Researcher: The target is a cupin type-2 domain-containing protein from a Candidatus Bathyarchaeota archaeon, and the site consists mostly of strands and loops. The binder is a nanobody.

Target sequence: MEEESMIRVLRTGRESRELLPRDATGGLKVGLTCLAPGENVGAHSTGQNEEVLVVLAGRGLLRADGGEHEISEGCVAYIGPWTEHDVVNTGDGTLAYIYVVAPVGR

Starting binder: QVQLQESGGGLVQAGGSLRLSCAASGSTISTISSGWYRQAPGKEREFVAGINRRGYIDYADSVKGRFTISRDNAKNTVYLQMNSLKPEDTAVYYCAVRKGGVGLEALESGSNIDYWGQGTQVTVSS

Modelled complex:
Amino acid sequence: MEEESMIRVLRTGRESRELLPRDATGGLKVGLTCLAPGENVGAHSTGQNEEVLVVLAGRGLLRADGGEHEISEGCVAYIGPWTEHDVVNTGDGTLAYIYVVAPVGR
Amino acid sequence: QVQLQESGGGLVQAGGSLRLSCAASGSTISTISSGWYRQAPGKEREFVAGINRRGYIDYADSVKGRFTISRDNAKNTVYLQMNSLKPEDTAVYYCAVRKGGVGLEALESGSNIDYWGQGTQVTVSS
């Protein structure tokens, strides 16, 4: 693992993977999620974090707070702390997005 | 009903190793997400390591490089190899299973766990 660089530039690739682990940043966790048609991430909570999704390709649903929100290429979605959510690929191609998770302060 | 039985805990000196096992029944481990959590006295249960049905693996920052999660589908068992143990690793370790989902980002979350094991004590002396 490379440490200490103040500037890091990464290529996302085409498969799910962690891009910037939390221990390599000041608290951010960044990754790429790629879902095949019909796949989902799995319901989970943000806990003491906030999260942003940036959709790179495809379309799907963000399920949160008992509702469903359509997401597709170009969308930016914010998910606040203590929010249970899931992401489902409802398209016929790959749904790819970047997730950024950061701890919230007080 | 899914049942999870942990084993392999015990007392070990700092710097030592232990391997935890979690035998599952009532579900096929290769089709679900499974993982390890731990709880020290007076603290909240925290994520240690997880593996989903696609084989994606995640670790808590505090154990990266020291712990390795794996599974043996033929024995329907999930393992946690713990090396270079430290006193702060002392805790009750729980096996956990979550149905559904293939997302890497969900593995760290302790929410929506479907089944928990009874726990096994790990004590690391200085």
């Amino acid at each position: 693992m490379e440490e200490e660089s103040m500037i890091r530039v990464l290529r996302t690739g085409r498969e799910s993977r962690e891009l910037l682990p939390r221990d390599a940043t000041g608290g951010l966790k960044v990754g790429l999620t790629c879902l095949a048609p019909g796949e989902n991430v799995g319901a989970h909570s943000t806990g003491q974090n906030e999260e942003v999704l940036v959709v790179l390709a495809g379309r799907g649903l963000l399920r949160a707070d008992g509702g469903e929100h359509e997401i597709s290429e170009g969308c930016v979605a914010y998910i606040g702390p203590w929010t249970e959510h899931d992401v489902v690929n409802t398209g016929d191609g790959t749904l790819a997005y970047i997730y950024v998770v950061a701890p919230v302060g007080r | 009903q899914v049942q999870l039985q942990e084993s392999g805990g015990g007392l070990v000196q700092a710097g030592g190793s232990l391997r935890l096992s979690c035998a599952a029944s009532g579900s096929t481990i290769s089709t679900i997400s499974s993982g390890w959590y731990r709880q020290a006295p007076g603290k909240e249960r925290e994520f240690v390591a997880g593996i989903n049905r696609r084989g994606y693996i995640d670790y808590a920052d505090s154990v990266k490089g020291r712990f390795t999660i794996s599974r043996d589908n033929a024995k329907n068992t999930v393992y946690l190899q713990m090396n270079s143990l430290k006193p702060e690793d002392t805790a009750v370790y729980y096996c956990a299973v979550r149905k559904g989902g293939v997302g890497l980002e969900a593995l760290e979350s302790g929410s929506n766990i479907d089944y928990w094991g009874q726990g096994t004590q790990v004590t690391v002396s200085s």

Modeller: All structures and outcomes here are computed predictions of the interface, not measurements. Numbering is sequential along each chain, and each step modifies the best design so far, the template.

Researcher: In the binder's CDR2, D58 forms a salt bridge with target K29 but lies near target E18; G100 in CDR3 has no steady contact. Assess whether D58->S with G100->N damages binding.

Modeller: It doesn't; predicted binding improves, and this becomes the template. S58 gives up both charge interactions, while N100 hydrogen-bonds to target N40. Either the new bond or reduced repulsion could be responsible.

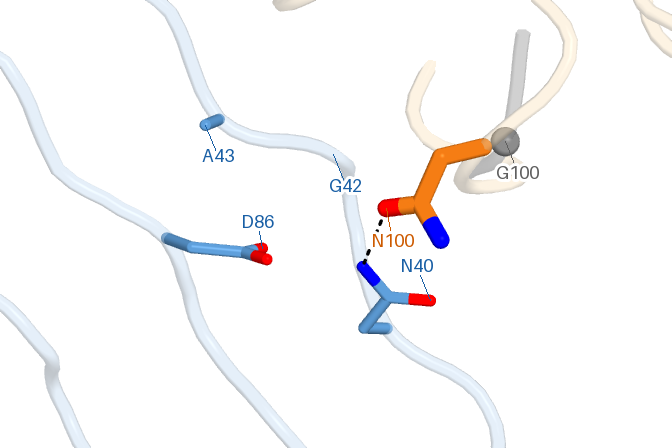
G100->N near target N40, G42, A43 and D86, with the old side chain gray, the new orange and the target blue. The close-ups each come from a single predicted structure, whose polar contacts are dashed; some don't hold up in repeat predictions, and the text doesn't count them.

Researcher: Binder S109 rests against target H44, and N112 hydrogen-bonds to the target's E84 and A43 backbone. Tell me what S109->I with N112->R does to affinity.

Modeller: It lowers predicted affinity, so the template stays. I109 shifts to target S45, and R112 forms a salt bridge with target E84. That may not repay the lost hydrogen bonds to target A43 and N40.

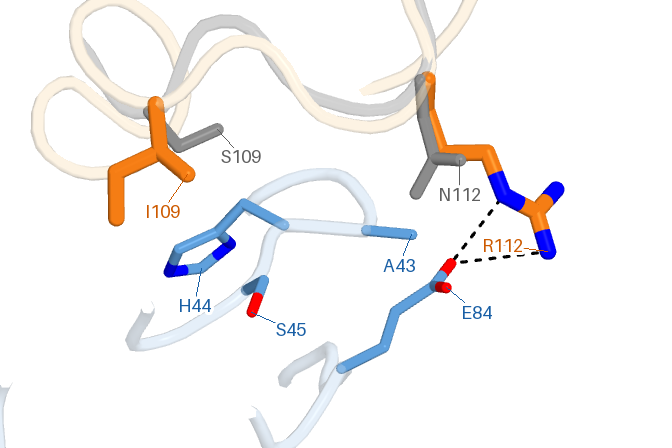
S109->I and N112->R beside target A43, H44, S45 and E84.

Researcher: Binder V102 touches target E39 and pairs backbones with target N40 and V41; A106 nestles against target V41, G42 and H44. Verdict on V102->T with A106->L?

Modeller: Strongly detrimental in the prediction, with no reliable binding pose. Leucine may overfill alanine's space, though neither replacement is isolated.

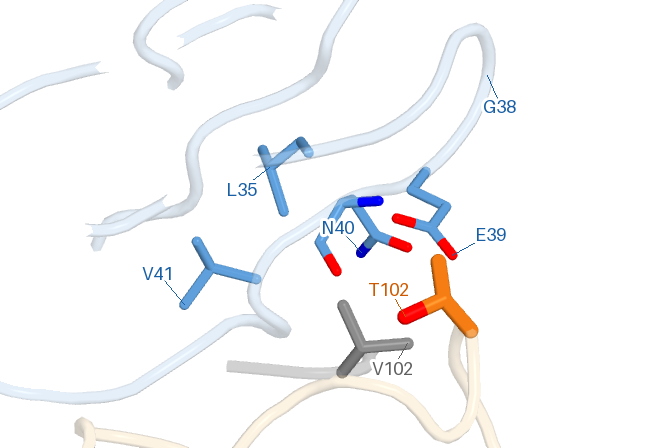
V102->T overlaid on the template's pose, near target E39, N40 and V41.

Researcher: Binder E108 pairs with target K29, and S111 hydrogen-bonds to the target's S45 backbone. How would binding shift with E108->L and S111->N?

Modeller: It is expected to weaken greatly. The binder can't be placed confidently, perhaps because both polar contacts are disturbed.

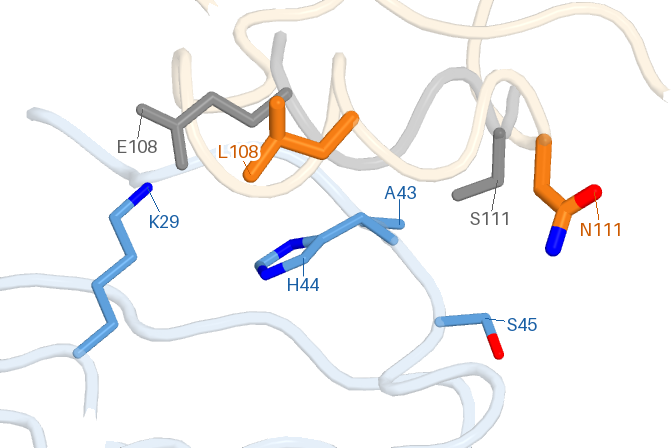
E108->L and S111->N overlaid on the template's pose, near target K29 and S45.

Researcher: Binder Y56 leans on target S16, and N100 bonds to target N40. Is Y56->N with N100->G neutral?

Modeller: Yes, roughly neutral as modelled, so the template stands. N56 still touches target S16, while G100 only grazes target V41 and G42. A gain at one position could be masking a loss at the other.

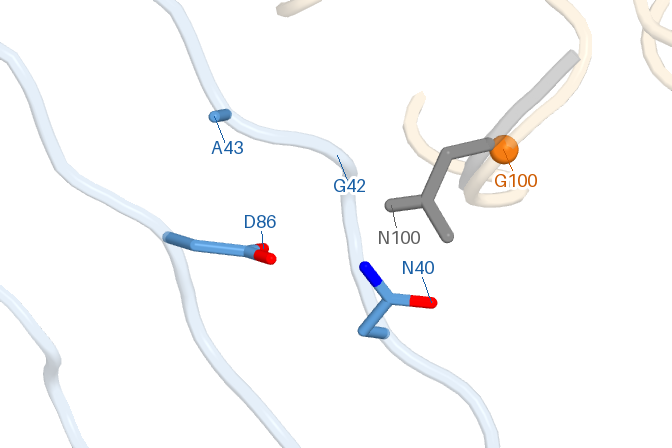
N100->G near target N40, G42, A43 and D86.

Researcher: With Y56 still against target S16 and S109 against target H44, would Y56->N plus S109->T be worth keeping?

Modeller: Yes, predicted binding improves, and both enter the template. N56 hydrogen-bonds to target E15, T109 stays against target H44, and binder R53 gains a salt bridge with target E39. The added polar contacts may explain it.

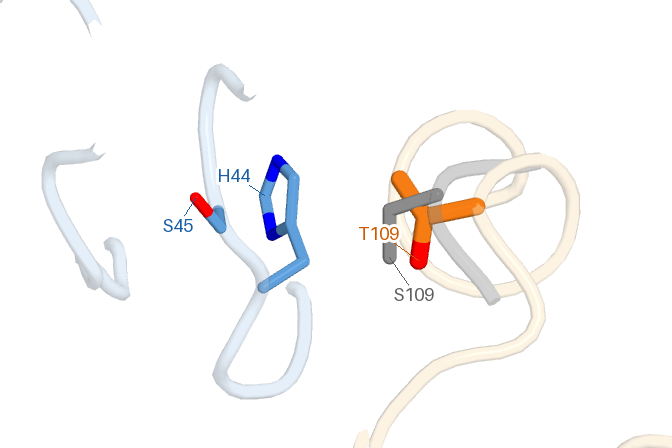
S109->T beside target H44 and S45.

Researcher: Binder N100 bonds to target N40, and G101 skims target N40, V41 and G42. Assess whether N100->L with G101->R damages binding.

Modeller: It does; predicted binding suffers badly, and no dependable pose emerges. Leucine's side chain can't hydrogen-bond, and arginine may crowd the target's loop.

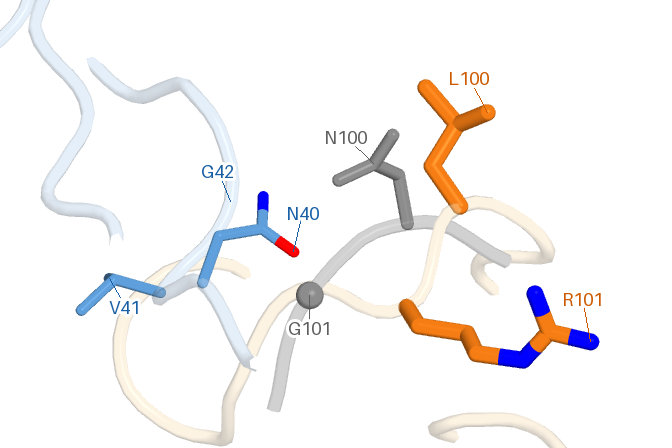
N100->L and G101->R overlaid on the template's pose, near target N40, V41 and G42.

Researcher: Binder N56 bonds to target E15, and E108 pairs with target K29. What do N56->Y and E108->D do to affinity?

Modeller: They lower it sharply in the prediction. D108 keeps the salt bridge, but Y56 trades its hydrogen bond for contact with target S16. Binder R53 and K64 also lose bridges to target E39 and E18, suggesting a wider disturbance of charge pairing.

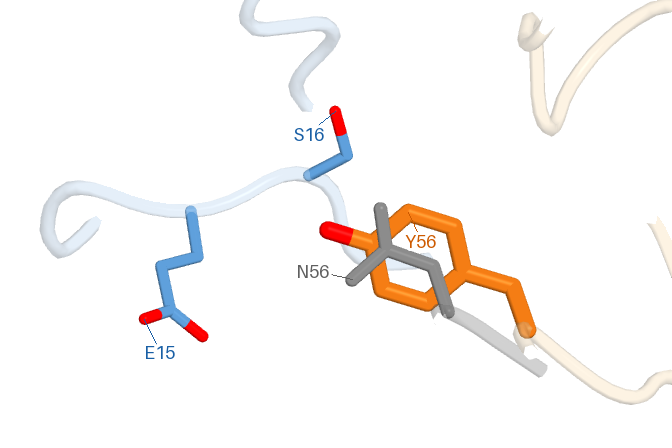
N56->Y beside target E15 and S16.

Researcher: Binder E105 hydrogen-bonds to target T33 and Y97 and lies against target V41 and Y99. A106 meets target V41, G42 and H44. Verdict on E105->D with A106->Y?

Modeller: Highly detrimental as computed, without a trustworthy pose. Aspartate may fall short of those partners, and tyrosine may not fit.

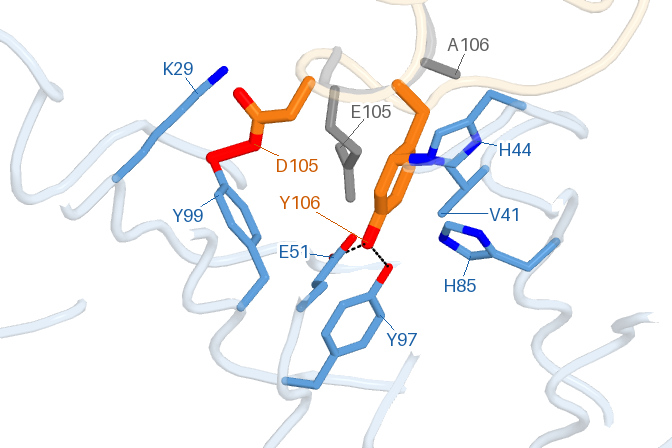
E105->D and A106->Y among target V41, H44, Y97 and Y99.

Researcher: Binder R98 touches target G42 and bonds to the target's A43 backbone; T109 contacts target H44. How would binding shift with R98->G and T109->I?

Modeller: It is predicted to weaken greatly, leaving the pose uncertain. Glycine has no side chain to reach that backbone, and isoleucine may be too bulky.

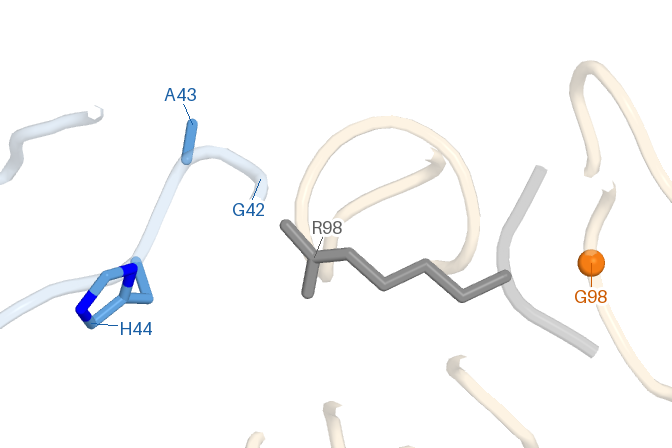
R98->G beside target G42, A43 and H44.

Researcher: Binder N100 bonds to target N40, and N112 to target A43 and E84. Is N100->Y with N112->G neutral?

Modeller: No, it's predicted to be detrimental. Y100 merely brushes target G42, and G112 target A43. Binder S111 recovers a bond to target S45, apparently too little to replace those of the asparagines.

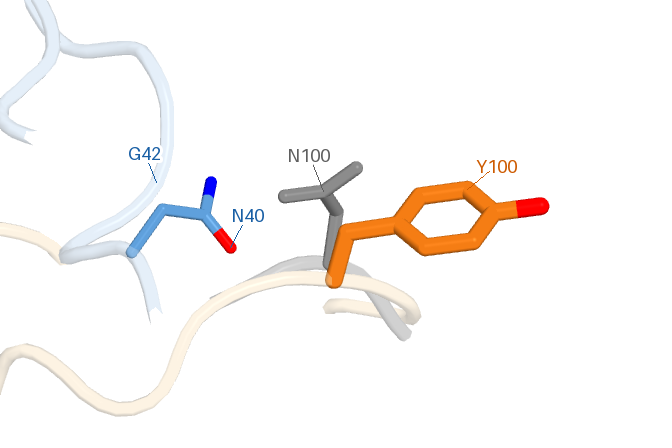
N100->Y near target N40 and G42.

Researcher: Binder R98 holds target G42 and A43, while V102 lies along target E39, N40 and V41. Would R98->T with V102->A be worth keeping?

Modeller: No, modelled binding declines steeply. A102 retains the backbone bonds but leaves target E39, T98 has no steady contact, and binder N112 loses its bond to target E84. Backbone pairing seems to need side-chain support.

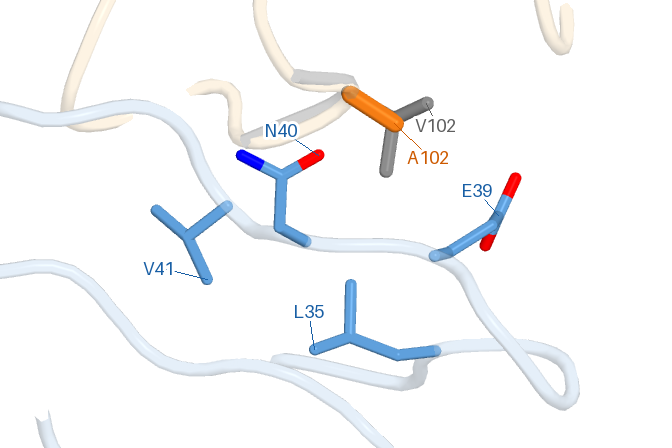
V102->A beside target L35, E39, N40 and V41.

Researcher: Binder G103 pairs backbones with target V41, and A106 sits against target V41, G42 and H44. Assess whether G103->D with A106->T damages binding.

Modeller: It does; predicted binding suffers severely, with no convincing pose. This close approach probably leaves little room for larger side chains.

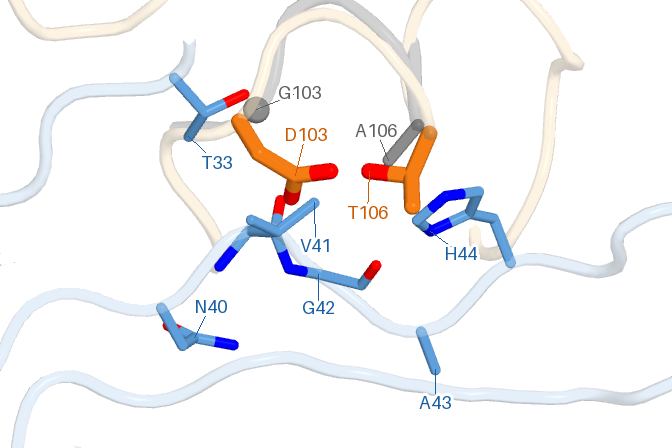
G103->D and A106->T overlaid on the template's pose, near target V41, G42 and H44.

Researcher: Binder R53 and E108 form salt bridges with target E39 and K29, respectively. Tell me what R53->K with E108->Y does to affinity.

Modeller: It lowers computed affinity. K53 has no steady partner, and Y108 rests on target K29 without pairing charges. Losing the bridges is the likely cost.

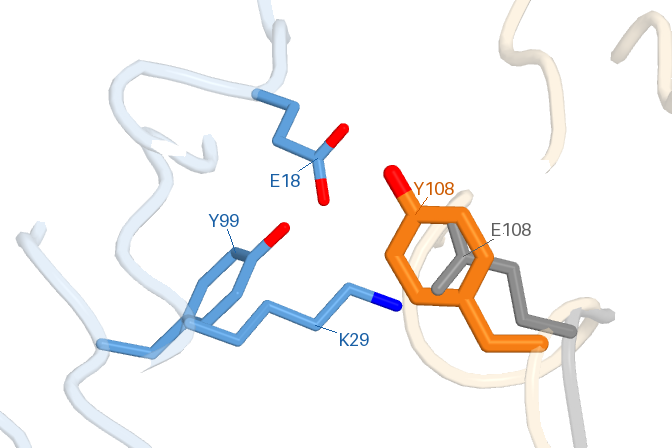
E108->Y near target E18, K29 and Y99.

Researcher: Binder N56 and N100 hydrogen-bond to target E15 and N40. Verdict on N56->Y with N100->G?

Modeller: Very detrimental, by prediction. Y56 lies against target E15 and S16, and G100 hardly reaches target G42. Both hydrogen bonds vanish, which plausibly accounts for the drop.

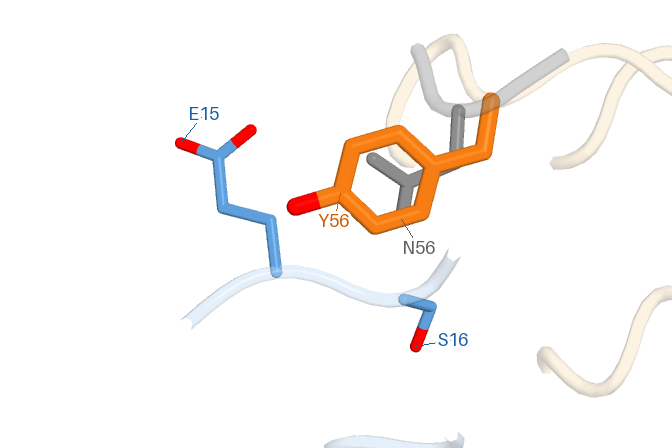
N56->Y with target E15 and S16.

Researcher: Binder N100 still bonds to target N40, and N112 to target A43 and E84. How would binding shift with N100->Y and N112->L?

Modeller: It is expected to weaken drastically, and no pose is credible. Tyrosine paired with G112 fares less badly, so leucine's greasy bulk probably suits this polar spot poorly.

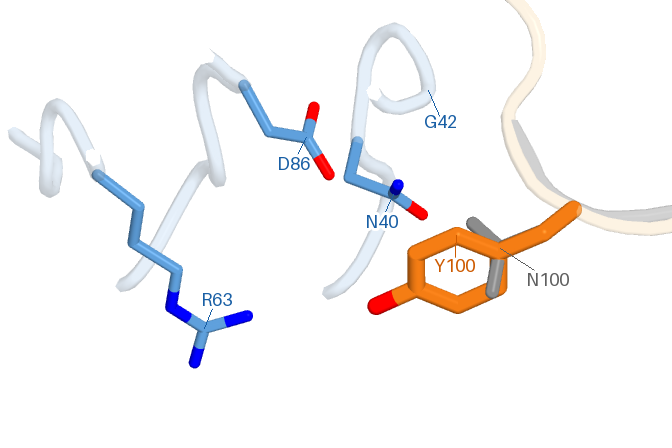
N100->Y near target N40, G42, R63 and D86.

Researcher: Binder I57 in CDR2 has no steady contact, while R98 holds target G42 and A43. Would I57->T with R98->K be worth keeping?

Modeller: Yes, predicted binding improves, making this the template. K98 preserves arginine's contacts, binder S111 bonds to target S45, and N112 settles against target A43. Yet R53 loses target E39, E105 loses target Y97, and A106 loses target G42, so the contacts don't clearly explain the gain.

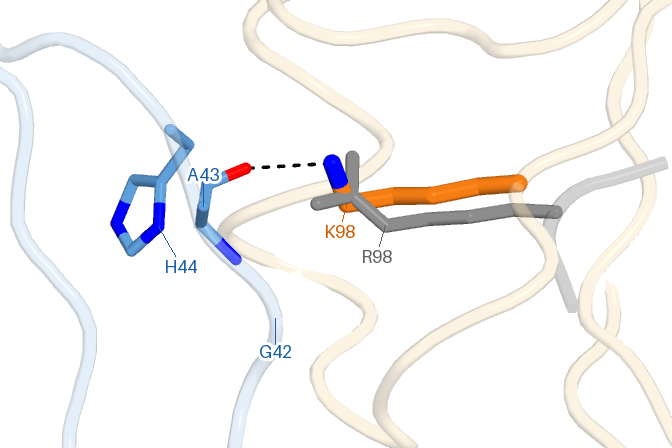
R98->K beside target G42, A43 and H44.

Researcher: Binder G103 pairs with the target's V41 backbone; E105 bonds to target T33 and touches target V41 and Y99. Assess whether G103->V with E105->M damages binding.

Modeller: It does; modelled binding suffers heavily, and the binder has no reliable placement. Valine may distort the backbone pairing, while methionine is a poor substitute for a hydrogen-bonding carboxylate.

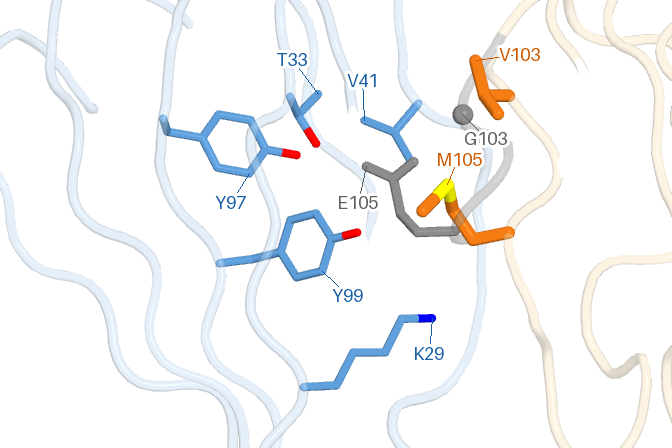
G103->V and E105->M overlaid on the template's pose, near target T33, V41 and Y99.

Researcher: Binder N100 bonds to target N40; N112 touches target A43 and bonds to target E84. What do N100->G and N112->P do to affinity?

Modeller: They greatly lower predicted affinity. G100 has no steady contact, and P112 lies against target A43 and H44. Binder T109 and S111 lose their contacts too, so proline may reshape the loop.

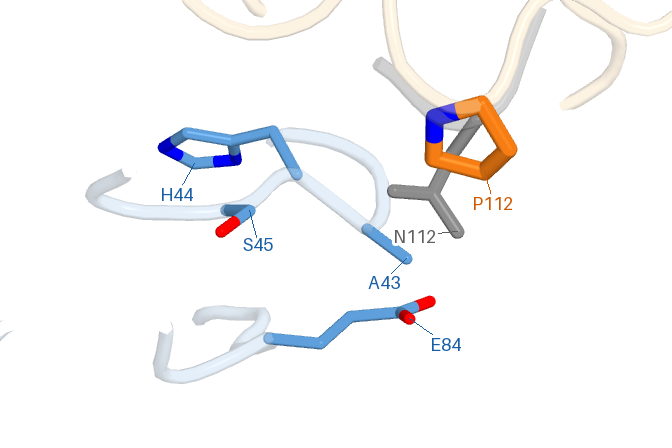
N112->P beside target A43, H44, S45 and E84.

Researcher: Which design comes out best overall?

Modeller: The one carrying Y56->N, I57->T, D58->S, R98->K, G100->N and S109->T. It is predicted to bind far better than the start, with moderate confidence in its interface.

Its sequence: QVQLQESGGGLVQAGGSLRLSCAASGSTISTISSGWYRQAPGKEREFVAGINRRGNTSYADSVKGRFTISRDNAKNTVYLQMNSLKPEDTAVYYCAVKKNGVGLEALETGSNIDYWGQGTQVTVSS

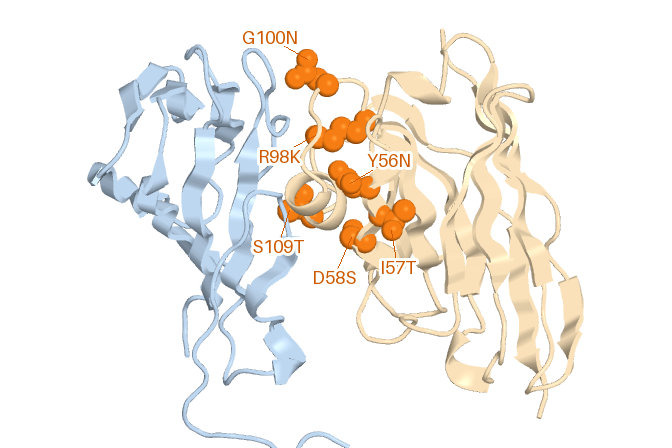
The final complex, with the target pale blue, the binder pale orange and side chains that differ from the start as orange spheres.

Researcher: What does this target want from a binder?

Modeller: The predictions favor a CDR3 that follows the target's loop from E39 to S45. Binder V102 and G103 supply backbone pairing, and small A106 and T109 fit against target H44. Around them, the favored design has lysine at 98 reaching the target's A43 backbone, asparagines at 100 and 112 bonding to target N40 and E84, and serine at 111 bonding to target S45. Glutamates at 105 and 108 reach target T33 and K29.

Outside CDR3, it has asparagine at 56, with binder R54 and K64 pairing with target E39 and E18. The predictions disfavor added bulk at binder 103 and 106, short side chains at 98, and swapping polar contacts for hydrophobic ones. Because the replacements come in pairs, these preferences at single positions remain inferences.